The binder covers a patch of strands and loops on a leucyl aminopeptidase from Caulobacteraceae, where nonpolar side chains lie beside positively charged arginines. The target sequence may represent just one domain of the enzyme.

Target: MNDYIELLGADGVPLRFRLNTRLEELPAMAGNFVCVRDKGGELEVICAGAANSLQSAAKAWKGARDKGAEALYVRLNVAGATRAQELDSLVERYKPAQVISEGPSA

Starting binder, a helical miniprotein of 65 residues: SSAEEEWIVEELKRNFKRQGSEPTRETILELLREQGKKGIFRRSLRRFLSERGLAKEFDEIAAEL

Backbone model:
């Protein structure tokens, strides 16, 4: 799997995600995540999420693996409104079966 | 690790560039309240702010929390 992937948002702006291979290395940082698989040389997005801590992606990853996901990618994103906008954009474009939407904490 | 700090600093740069704004006291306080208990984030935020001449503001805000 590539160390980085770029997914396109609905506005065509590339969003760069970093491969996470070990769940204990998930950063305790806010961000977006995707669970993907290689489908004939193209990436299928099984799950897309926004998290107040990317450590919470571990649960979503386990669910996405049951649906055929092969890799977890993460993107730090410190602004809650931006996390929500980017999630909405990814959902619109890729239609993932699983969506995790954590609102910003107070 | 140094590589993780660089990753966080890069995300901070993109966040403020996307917003078209420089860090303010209010946005620094919000980041520290949300994520400031994490040592690597705290160091990375201070490094990012220091590059912008705002290390003193960071130290004052952090001391108030």
């Amino acid at each position: 799997m590539n160390d980085y992937i770029e997914l396109l948002g609905a506005d065509g702006v590339p969003l760069r995600f970093r491969l996470n291979t070990r769940l204990e290395e998930l950063p305790a940082m806010a961000g977006n995540f995707v669970c993907v698989r290689d489908k004939g040389g193209e990436l299928e997005v099984i799950c897309a999420g926004a998290a107040n801590s990317l450590q919470s992606a571990a649960k979503a990853w386990k669910g996405a693996r049951d649906k055929g996901a092969e890799a977890l990618y993460v993107r730090l994103n410190v602004a809650g409104a931006t996390r929500a906008q980017e999630l909405d954009s990814l959902v619109e474009r890729y239609k993932p079966a699983q969506v995790i939407s954590e609102g910003p904490s107070a | 690790s140094s590589a993780e700090e660089e990753w966080i600093v890069e995300e901070l740069k993109r966040n403020f560039k996307r917003q078209g704004s420089e860090p303010t006291r209010e946005t620094i306080l919000e980041l520290l309240r949300e994520q400031g208990k994490k040592g690597i984030f705290r160091r990375s935020l201070r490094r990012f702010l220091s590059e912008r001449g705002l290390a003193k503001e960071f130290d004052e805000i952090a001391a108030e929390l």

Every structure and every effect on binding described here comes from computation, not experiment. Each design mutates the template, meaning the best binder so far.

At the outset, the binder's first helix lies against target Leu76 and Val78, with binder Trp7 also reaching target Arg18, Pro27 and Val74. Binder Leu31 meets target Val78, while binder Lys38 and Phe41 meet target Ala28 and Met29, respectively.

## Design 1: Ile61→Val

Binder Ile61, in the fourth helix, has no lasting contact with the target. The predicted effect of Ile61→Val is roughly neutral for binding, and the template stays. Valine makes no contact either, so trimming a carbon this far from the interface probably matters little.

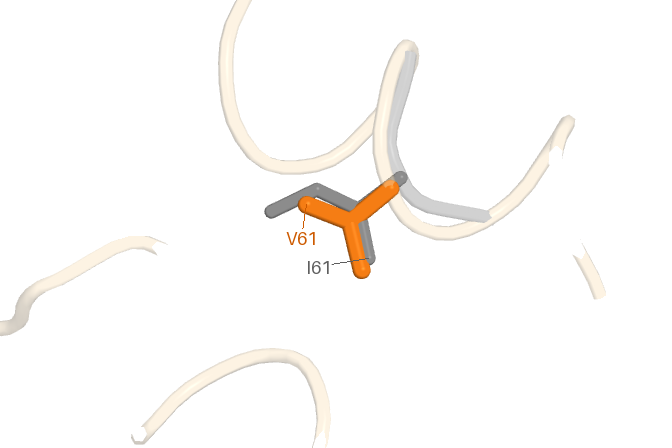
Ile61→Val, with the old binder laid onto the new pose and no target residue in range; close-ups show old side chains in gray, new ones in orange and target residues in blue. In every panel, a dashed line is a polar contact in that particular model; the discussion ignores those that don't recur across predictions.

## Design 2: Lys38→Met

Binder Lys38, in a loop, rests against target Ala28 and hydrogen-bonds to its backbone. Placed in the template, Lys38→Met shifts predicted binding unfavorably and is dropped. The variant cannot be positioned reliably on the target. Methionine has similar reach but no amino group, so the missing hydrogen bond may be responsible.

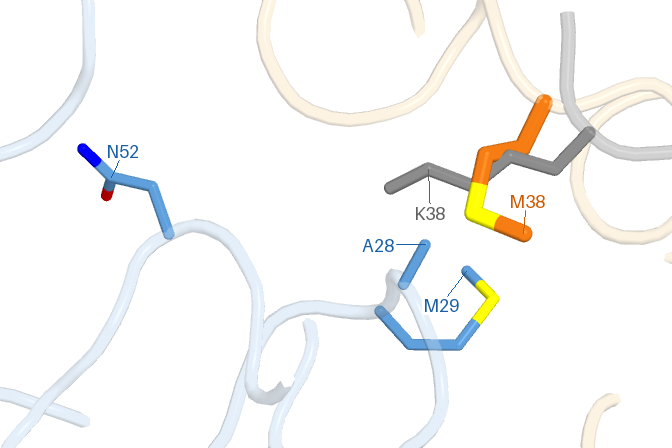
Lys38→Met beside target Ala28, Met29 and Asn52.

## Design 3: Glu11→Val

Binder Glu11, in the first helix, lies against target Leu76. For complex formation, the computed consequence of Glu11→Val is a loss, and the template stays. No dependable binding arrangement emerges. Valine is shorter, uncharged and less comfortable in a helix, any of which could matter.

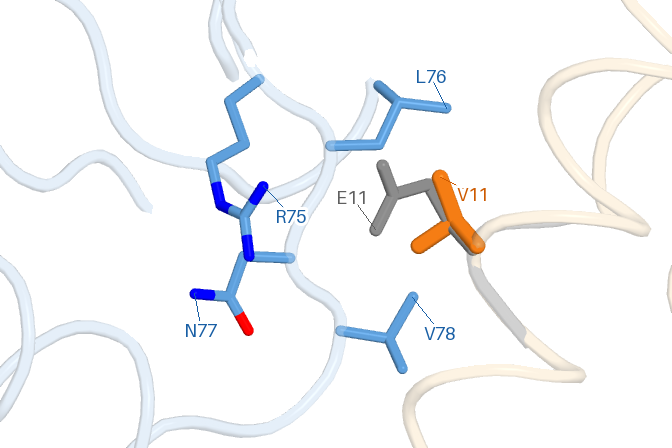
Glu11→Val, laid onto the earlier design's pose, with target Arg75, Leu76, Asn77 and Val78.

## Design 4: Glu34→Asp

Binder Glu34, in the second helix, only grazes target Val78. Glu34→Asp is predicted to be about neutral for binding and is not adopted. The aspartate forms a salt bridge with target Arg83, while binder Glu11 gains contact with target Asn77 and binder Phe41 with target Val78. Additional contacts evidently need not improve a prediction.

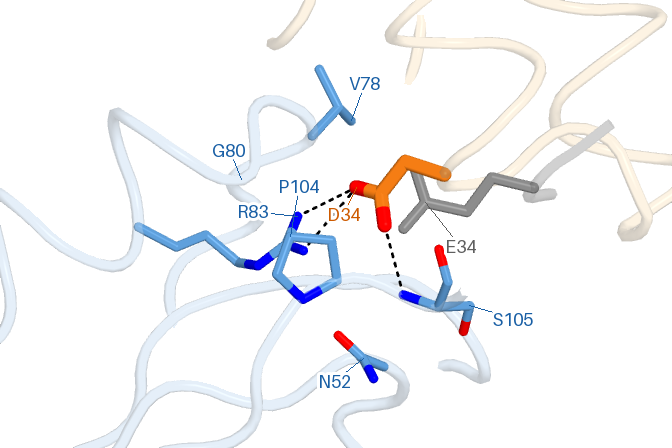
Glu34→Asp with target Asn52, Val78, Gly80, Arg83, Pro104 and Ser105.

## Design 5: Ser44→Ala

Binder Ser44, in the third helix, makes no consistent target contact. Introducing Ser44→Ala moves modelled binding in an unfavorable direction, so serine stays. The variant's placement is uncertain. Contacts do not explain this result, although the hydroxyl might support the binder's own structure.

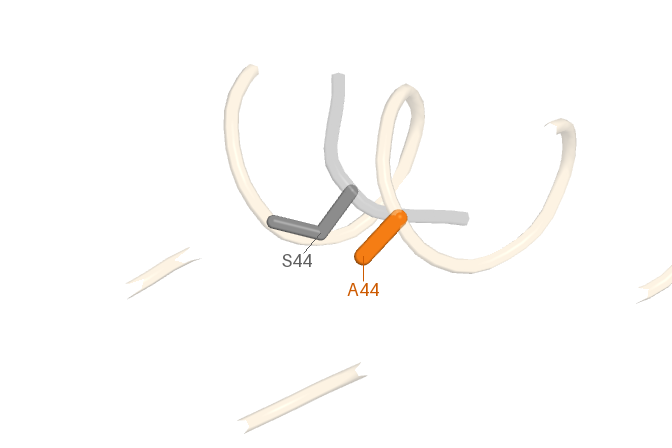
Ser44→Ala, with no target residue close enough to draw.

## Design 6: Gln35→Tyr

Binder Gln35, in the second helix, brushes target Met29, Ala30 and Val78. Gln35→Tyr brings a large predicted gain in complex formation, and this design becomes the template.

The tyrosine settles against target Met29 and the binder shifts. Binder Glu4 gains a salt bridge with target Arg18, and binder Glu11 and Asn15 gain hydrogen bonds to the backbone of target Leu76. Binder Lys38 loses its hydrogen bond to target Ala28. An aromatic ring offers a broad surface to methionine's flexible, nonpolar side chain, and this fit plausibly seats the first helix better too.

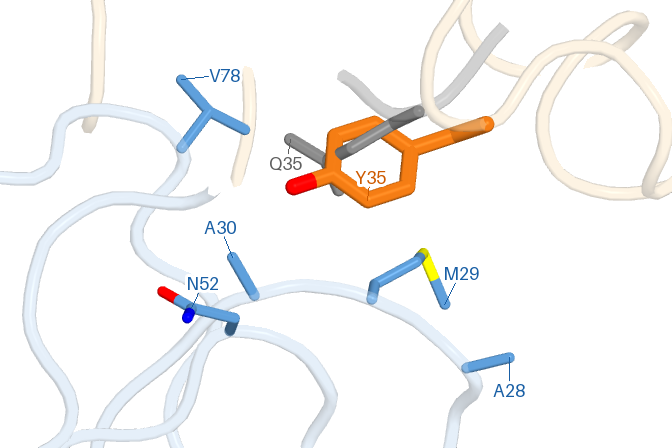
Gln35→Tyr with target Ala28, Met29, Ala30, Asn52 and Val78.

## Design 7: Glu4→Ile

Binder Glu4, early in the first helix, now pairs with target Arg18. The computed effect of Glu4→Ile is strongly unfavorable for binding, and glutamate is retained. Isoleucine only skims that arginine. Having no charge, it cannot replace the salt bridge, which probably explains the decline.

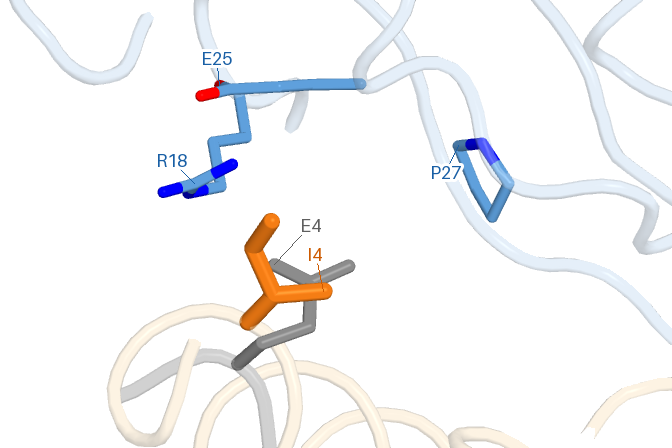
Glu4→Ile near target Arg18, Glu25 and Pro27.

## Design 8: Leu12→Val

Binder Leu12, in the first helix, makes glancing contact with target Val78. In the template, Leu12→Val shifts predicted binding sharply for the worse and is discarded. No reliable complex is modelled. So light a contact hardly explains the loss; leucine may instead help hold the binder's helices together.

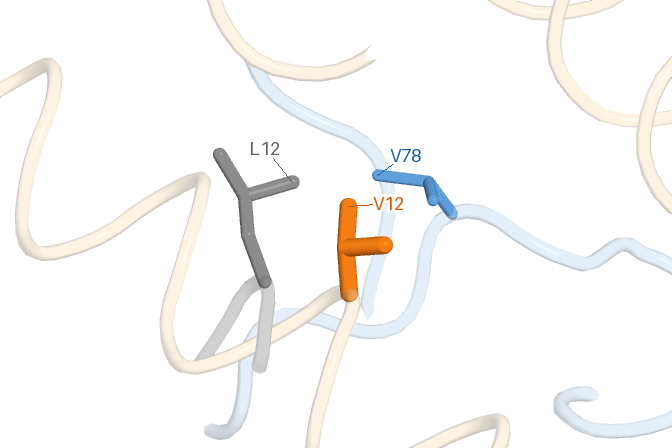
Leu12→Val beside target Val78.

## Design 9: Glu11→Asp

Binder Glu11 now both rests on target Leu76 and hydrogen-bonds to its backbone. The expected consequence of Glu11→Asp for complex formation is a large loss, so the template stays. The binder's position becomes uncertain. Aspartate preserves the charge but is one carbon shorter; taken with the valine result, this suggests that reach matters here.

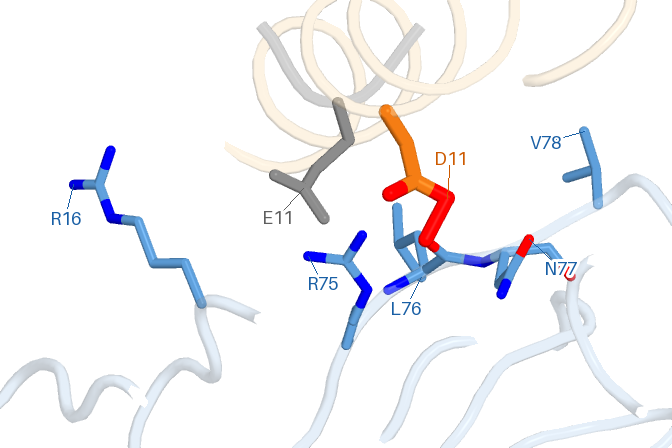
Glu11→Asp with target Arg16, Arg75, Leu76, Asn77 and Val78.

## Design 10: Asn15→Leu

Binder Asn15, in the first helix, hydrogen-bonds to the backbone of target Leu76 and Val78 and lies against the latter. Asn15→Leu is predicted to be highly unfavorable for binding and is set aside. The variant finds no convincing placement. Leucine is similar in size but lacks the amide, so it would likely cover polar backbone groups without satisfying them.

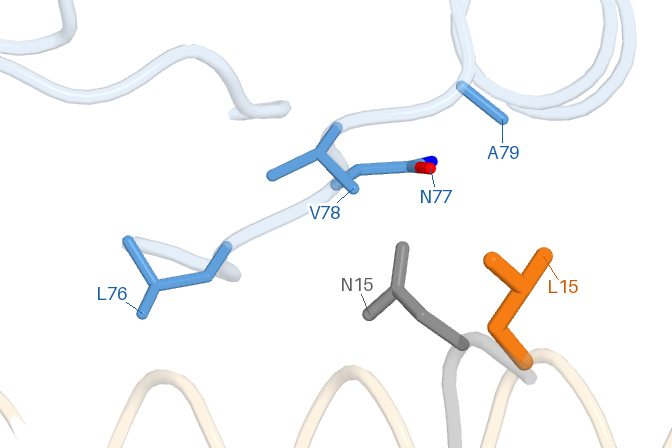
Asn15→Leu with target Leu76, Asn77, Val78 and Ala79.

## Design 11: Glu4→Ala

The template's Glu4 forms its salt bridge with target Arg18. Substituting alanine shifts computed binding steeply downward, and glutamate stays. Alanine keeps no regular contact with the target. Both a small and a bulky nonpolar replacement fare badly, which points to the charge pairing as the useful feature.

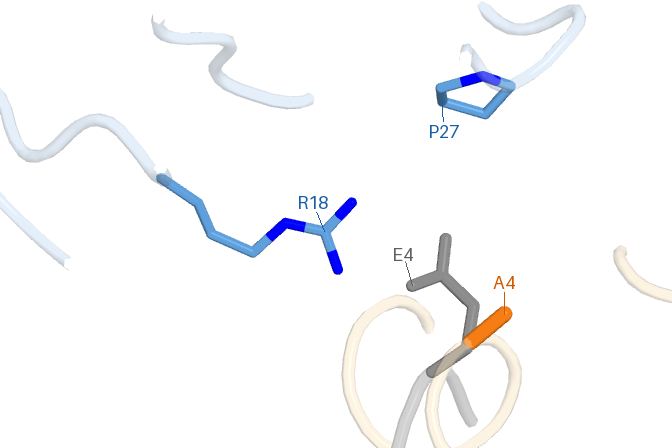
Glu4→Ala near target Arg18 and Pro27.

## Design 12: Leu31→Gln

Binder Leu31, in the second helix, nestles against target Val78. For complex formation, Leu31→Gln means a large predicted loss and is not kept. The model gives no trustworthy arrangement of the pair. A polar amide is probably a poor partner for valine's methyl groups.

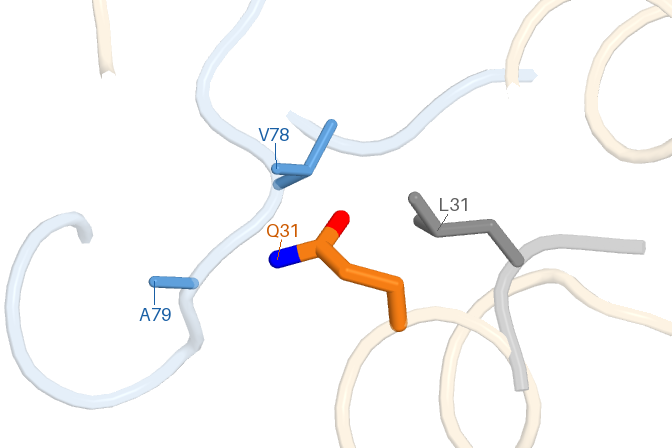
Leu31→Gln near target Val78 and Ala79.

## Design 13: Asn15→Glu

The template's Asn15 bonds to the backbone of target Leu76 and Val78. The modelled effect of Asn15→Glu is strongly unfavorable for binding, so asparagine remains. The variant has no well-defined position. Asparagine's side chain can both donate and accept hydrogen bonds, whereas charged glutamate only accepts and leucine does neither, which may explain both results.

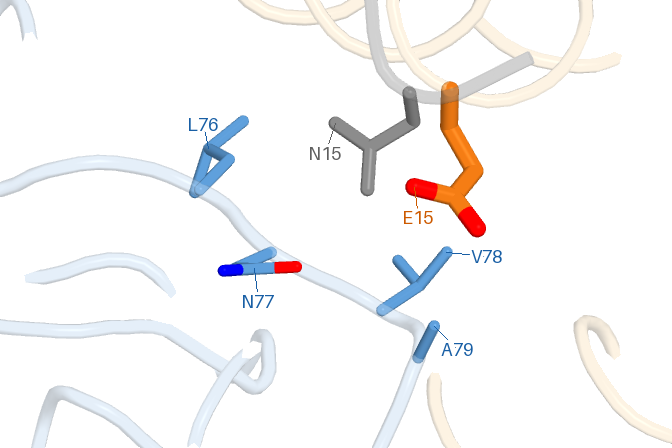
Asn15→Glu with target Leu76, Asn77, Val78 and Ala79.

## Design 14: Leu31→Tyr

Binder Leu31 supplies nonpolar contact with target Val78. Placed in the template, Leu31→Tyr makes predicted binding much worse and is dropped. The complex cannot be modelled with confidence. The ring may be too bulky for a space that leucine fits.

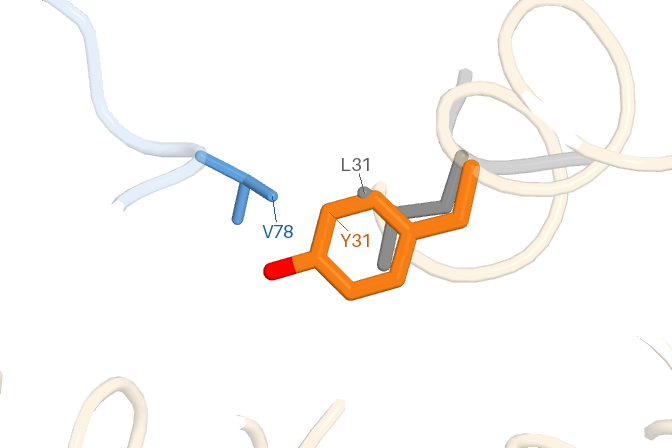
Leu31→Tyr beside target Val78.

## Design 15: Gln19→Tyr

Binder Gln19, late in the first helix, lightly touches target Ala79 and Thr82. The computed consequence of Gln19→Tyr is a gain in complex formation, and this design becomes the template. Tyrosine makes no persistent target contact, but binder Arg18 is no longer close to target Arg75. Relief of repulsion between these positive charges may contribute, though the tyrosine's own contacts offer no explanation.

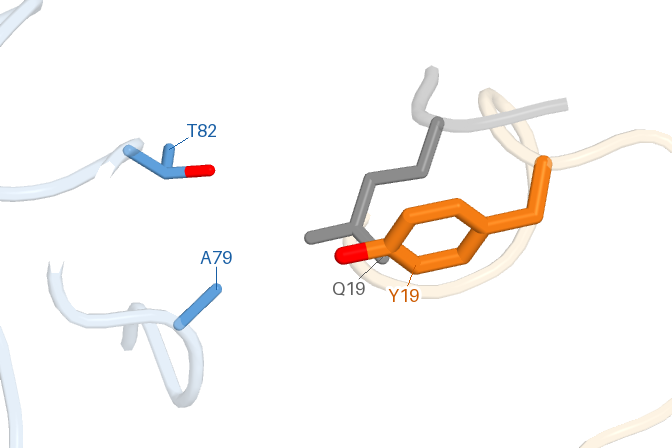
Gln19→Tyr near target Ala79 and Thr82.

## Design 16: Gly20→Met

Binder Gly20, in the loop after the first helix, has no stable target contact. Gly20→Met is expected to be very unfavorable for binding, and glycine stays. Methionine makes no contact either, although binder Tyr35 gains one with target Val78. These contacts do not account for the loss. The loop may need backbone angles that glycine adopts more readily than other residues.

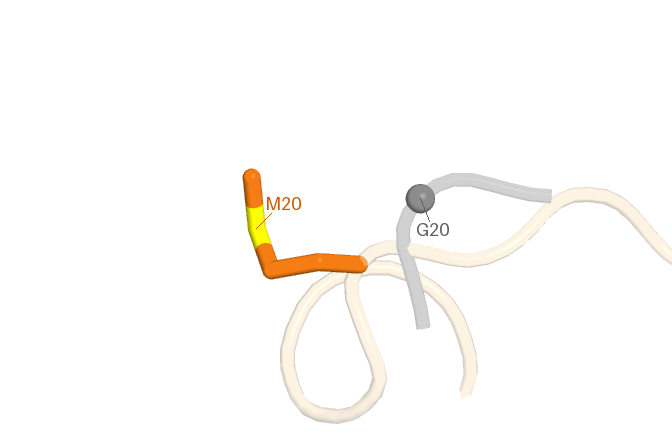
Gly20→Met, with no target residue near enough to show.

## Design 17: Glu30→Met

Binder Glu30, in the second helix, does not consistently touch the target. Introducing Glu30→Met leaves predicted binding about where it was, and the template is unchanged. Methionine also stays clear of the target, so this charge seems unimportant to the interface.

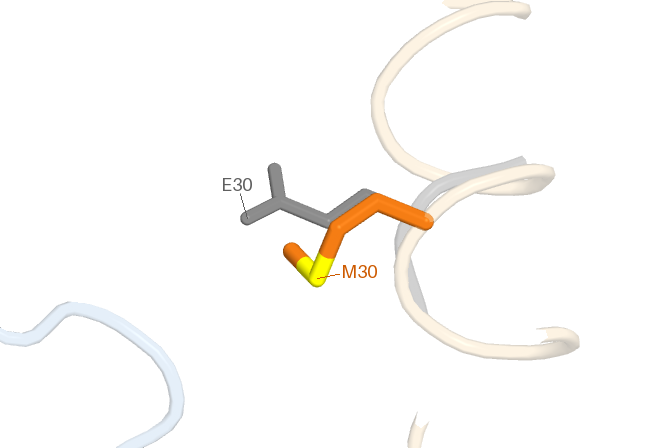
Glu30→Met, with no target residue within drawing range.

## Design 18: Leu31→Ile

The template's Leu31 sits against target Val78. For complex formation, the modelled consequence of Leu31→Ile is a loss, so leucine is retained. Isoleucine does not sustain the contact. It has the same atoms but branches nearer the backbone. Together with glutamine and tyrosine, it suggests that this position needs leucine's shape as well as its nonpolar character.

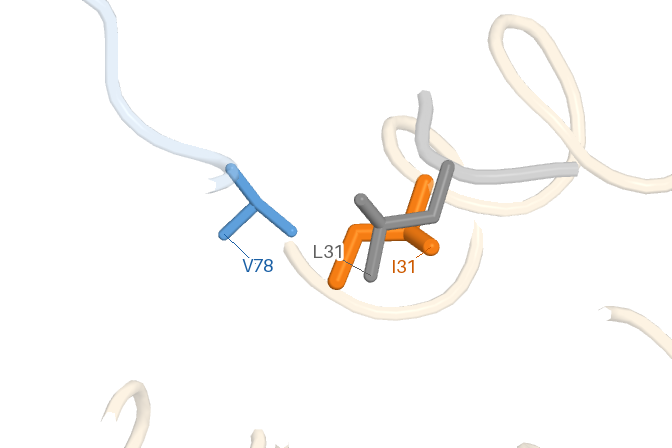
Leu31→Ile beside target Val78.

## Design 19: Lys38→Val

Binder Lys38 still leans on target Ala28, but lost its hydrogen bond when Tyr35 arrived. The predicted effect of Lys38→Val is favorable for binding, and the mutation is kept. Valine preserves the contact with that alanine, and a compact nonpolar group may suit it better than a long charged one. Methionine was tried while lysine still made the hydrogen bond, so the differing outcomes could reflect the template, the side chain's shape, or both.

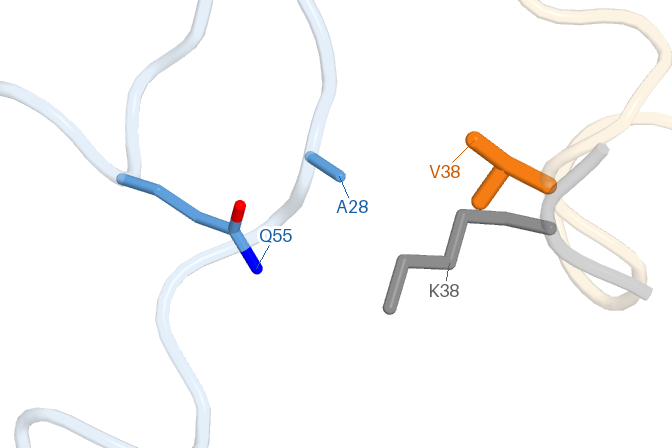
Lys38→Val near target Ala28 and Gln55.

## What this target wants

The best design overall carries Gln19→Tyr, Gln35→Tyr and Lys38→Val. Its predicted binding is far better than the starting binder's, and its interface is modelled with confidence.

Final binder: SSAEEEWIVEELKRNFKRYGSEPTRETILELLREYGKVGIFRRSLRRFLSERGLAKEFDEIAAEL

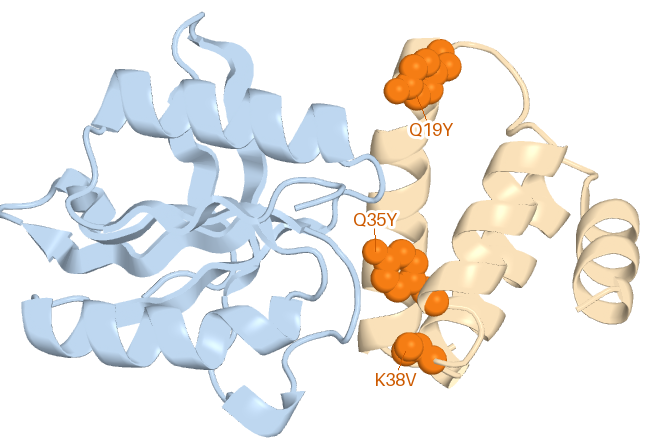
The final complex, with the target in pale blue, the binder in pale orange and side chains that differ from the start as orange spheres.

Along the binder's first helix, the predictions favor precisely placed polar groups: Glu4 to pair with target Arg18, Glu11 to reach the backbone of target Leu76, and Asn15 to bond with the backbone of target Leu76 and Val78. Binder Trp7 and Ile8 add nonpolar contact around target Leu76, and binder Arg14 hydrogen-bonds to target Leu76 and Asn77 despite lying near the like-charged target Arg75. Those positions were never varied, so their importance is untested.

Elsewhere, the predictions favor well-fitted nonpolar surfaces. Binder Leu31 meets target Val78, and binder Val38 meets target Ala28. Binder Tyr35, the source of the largest computed gain, covers target Met29 and Ala30 and finally also hydrogen-bonds to the backbone of target Asn52. Binder Phe41, also untested, joins it against target Met29. Tyrosine is favored at binder position 19, apparently for an indirect reason.

The predictions argue against removing the binder's charge at position 4, shortening Glu11, giving up the amide of Asn15, or changing the shape or polarity of Leu31. They also favor leaving binder Leu12, Gly20 and Ser44 alone, even though these residues make little or no contact with the target.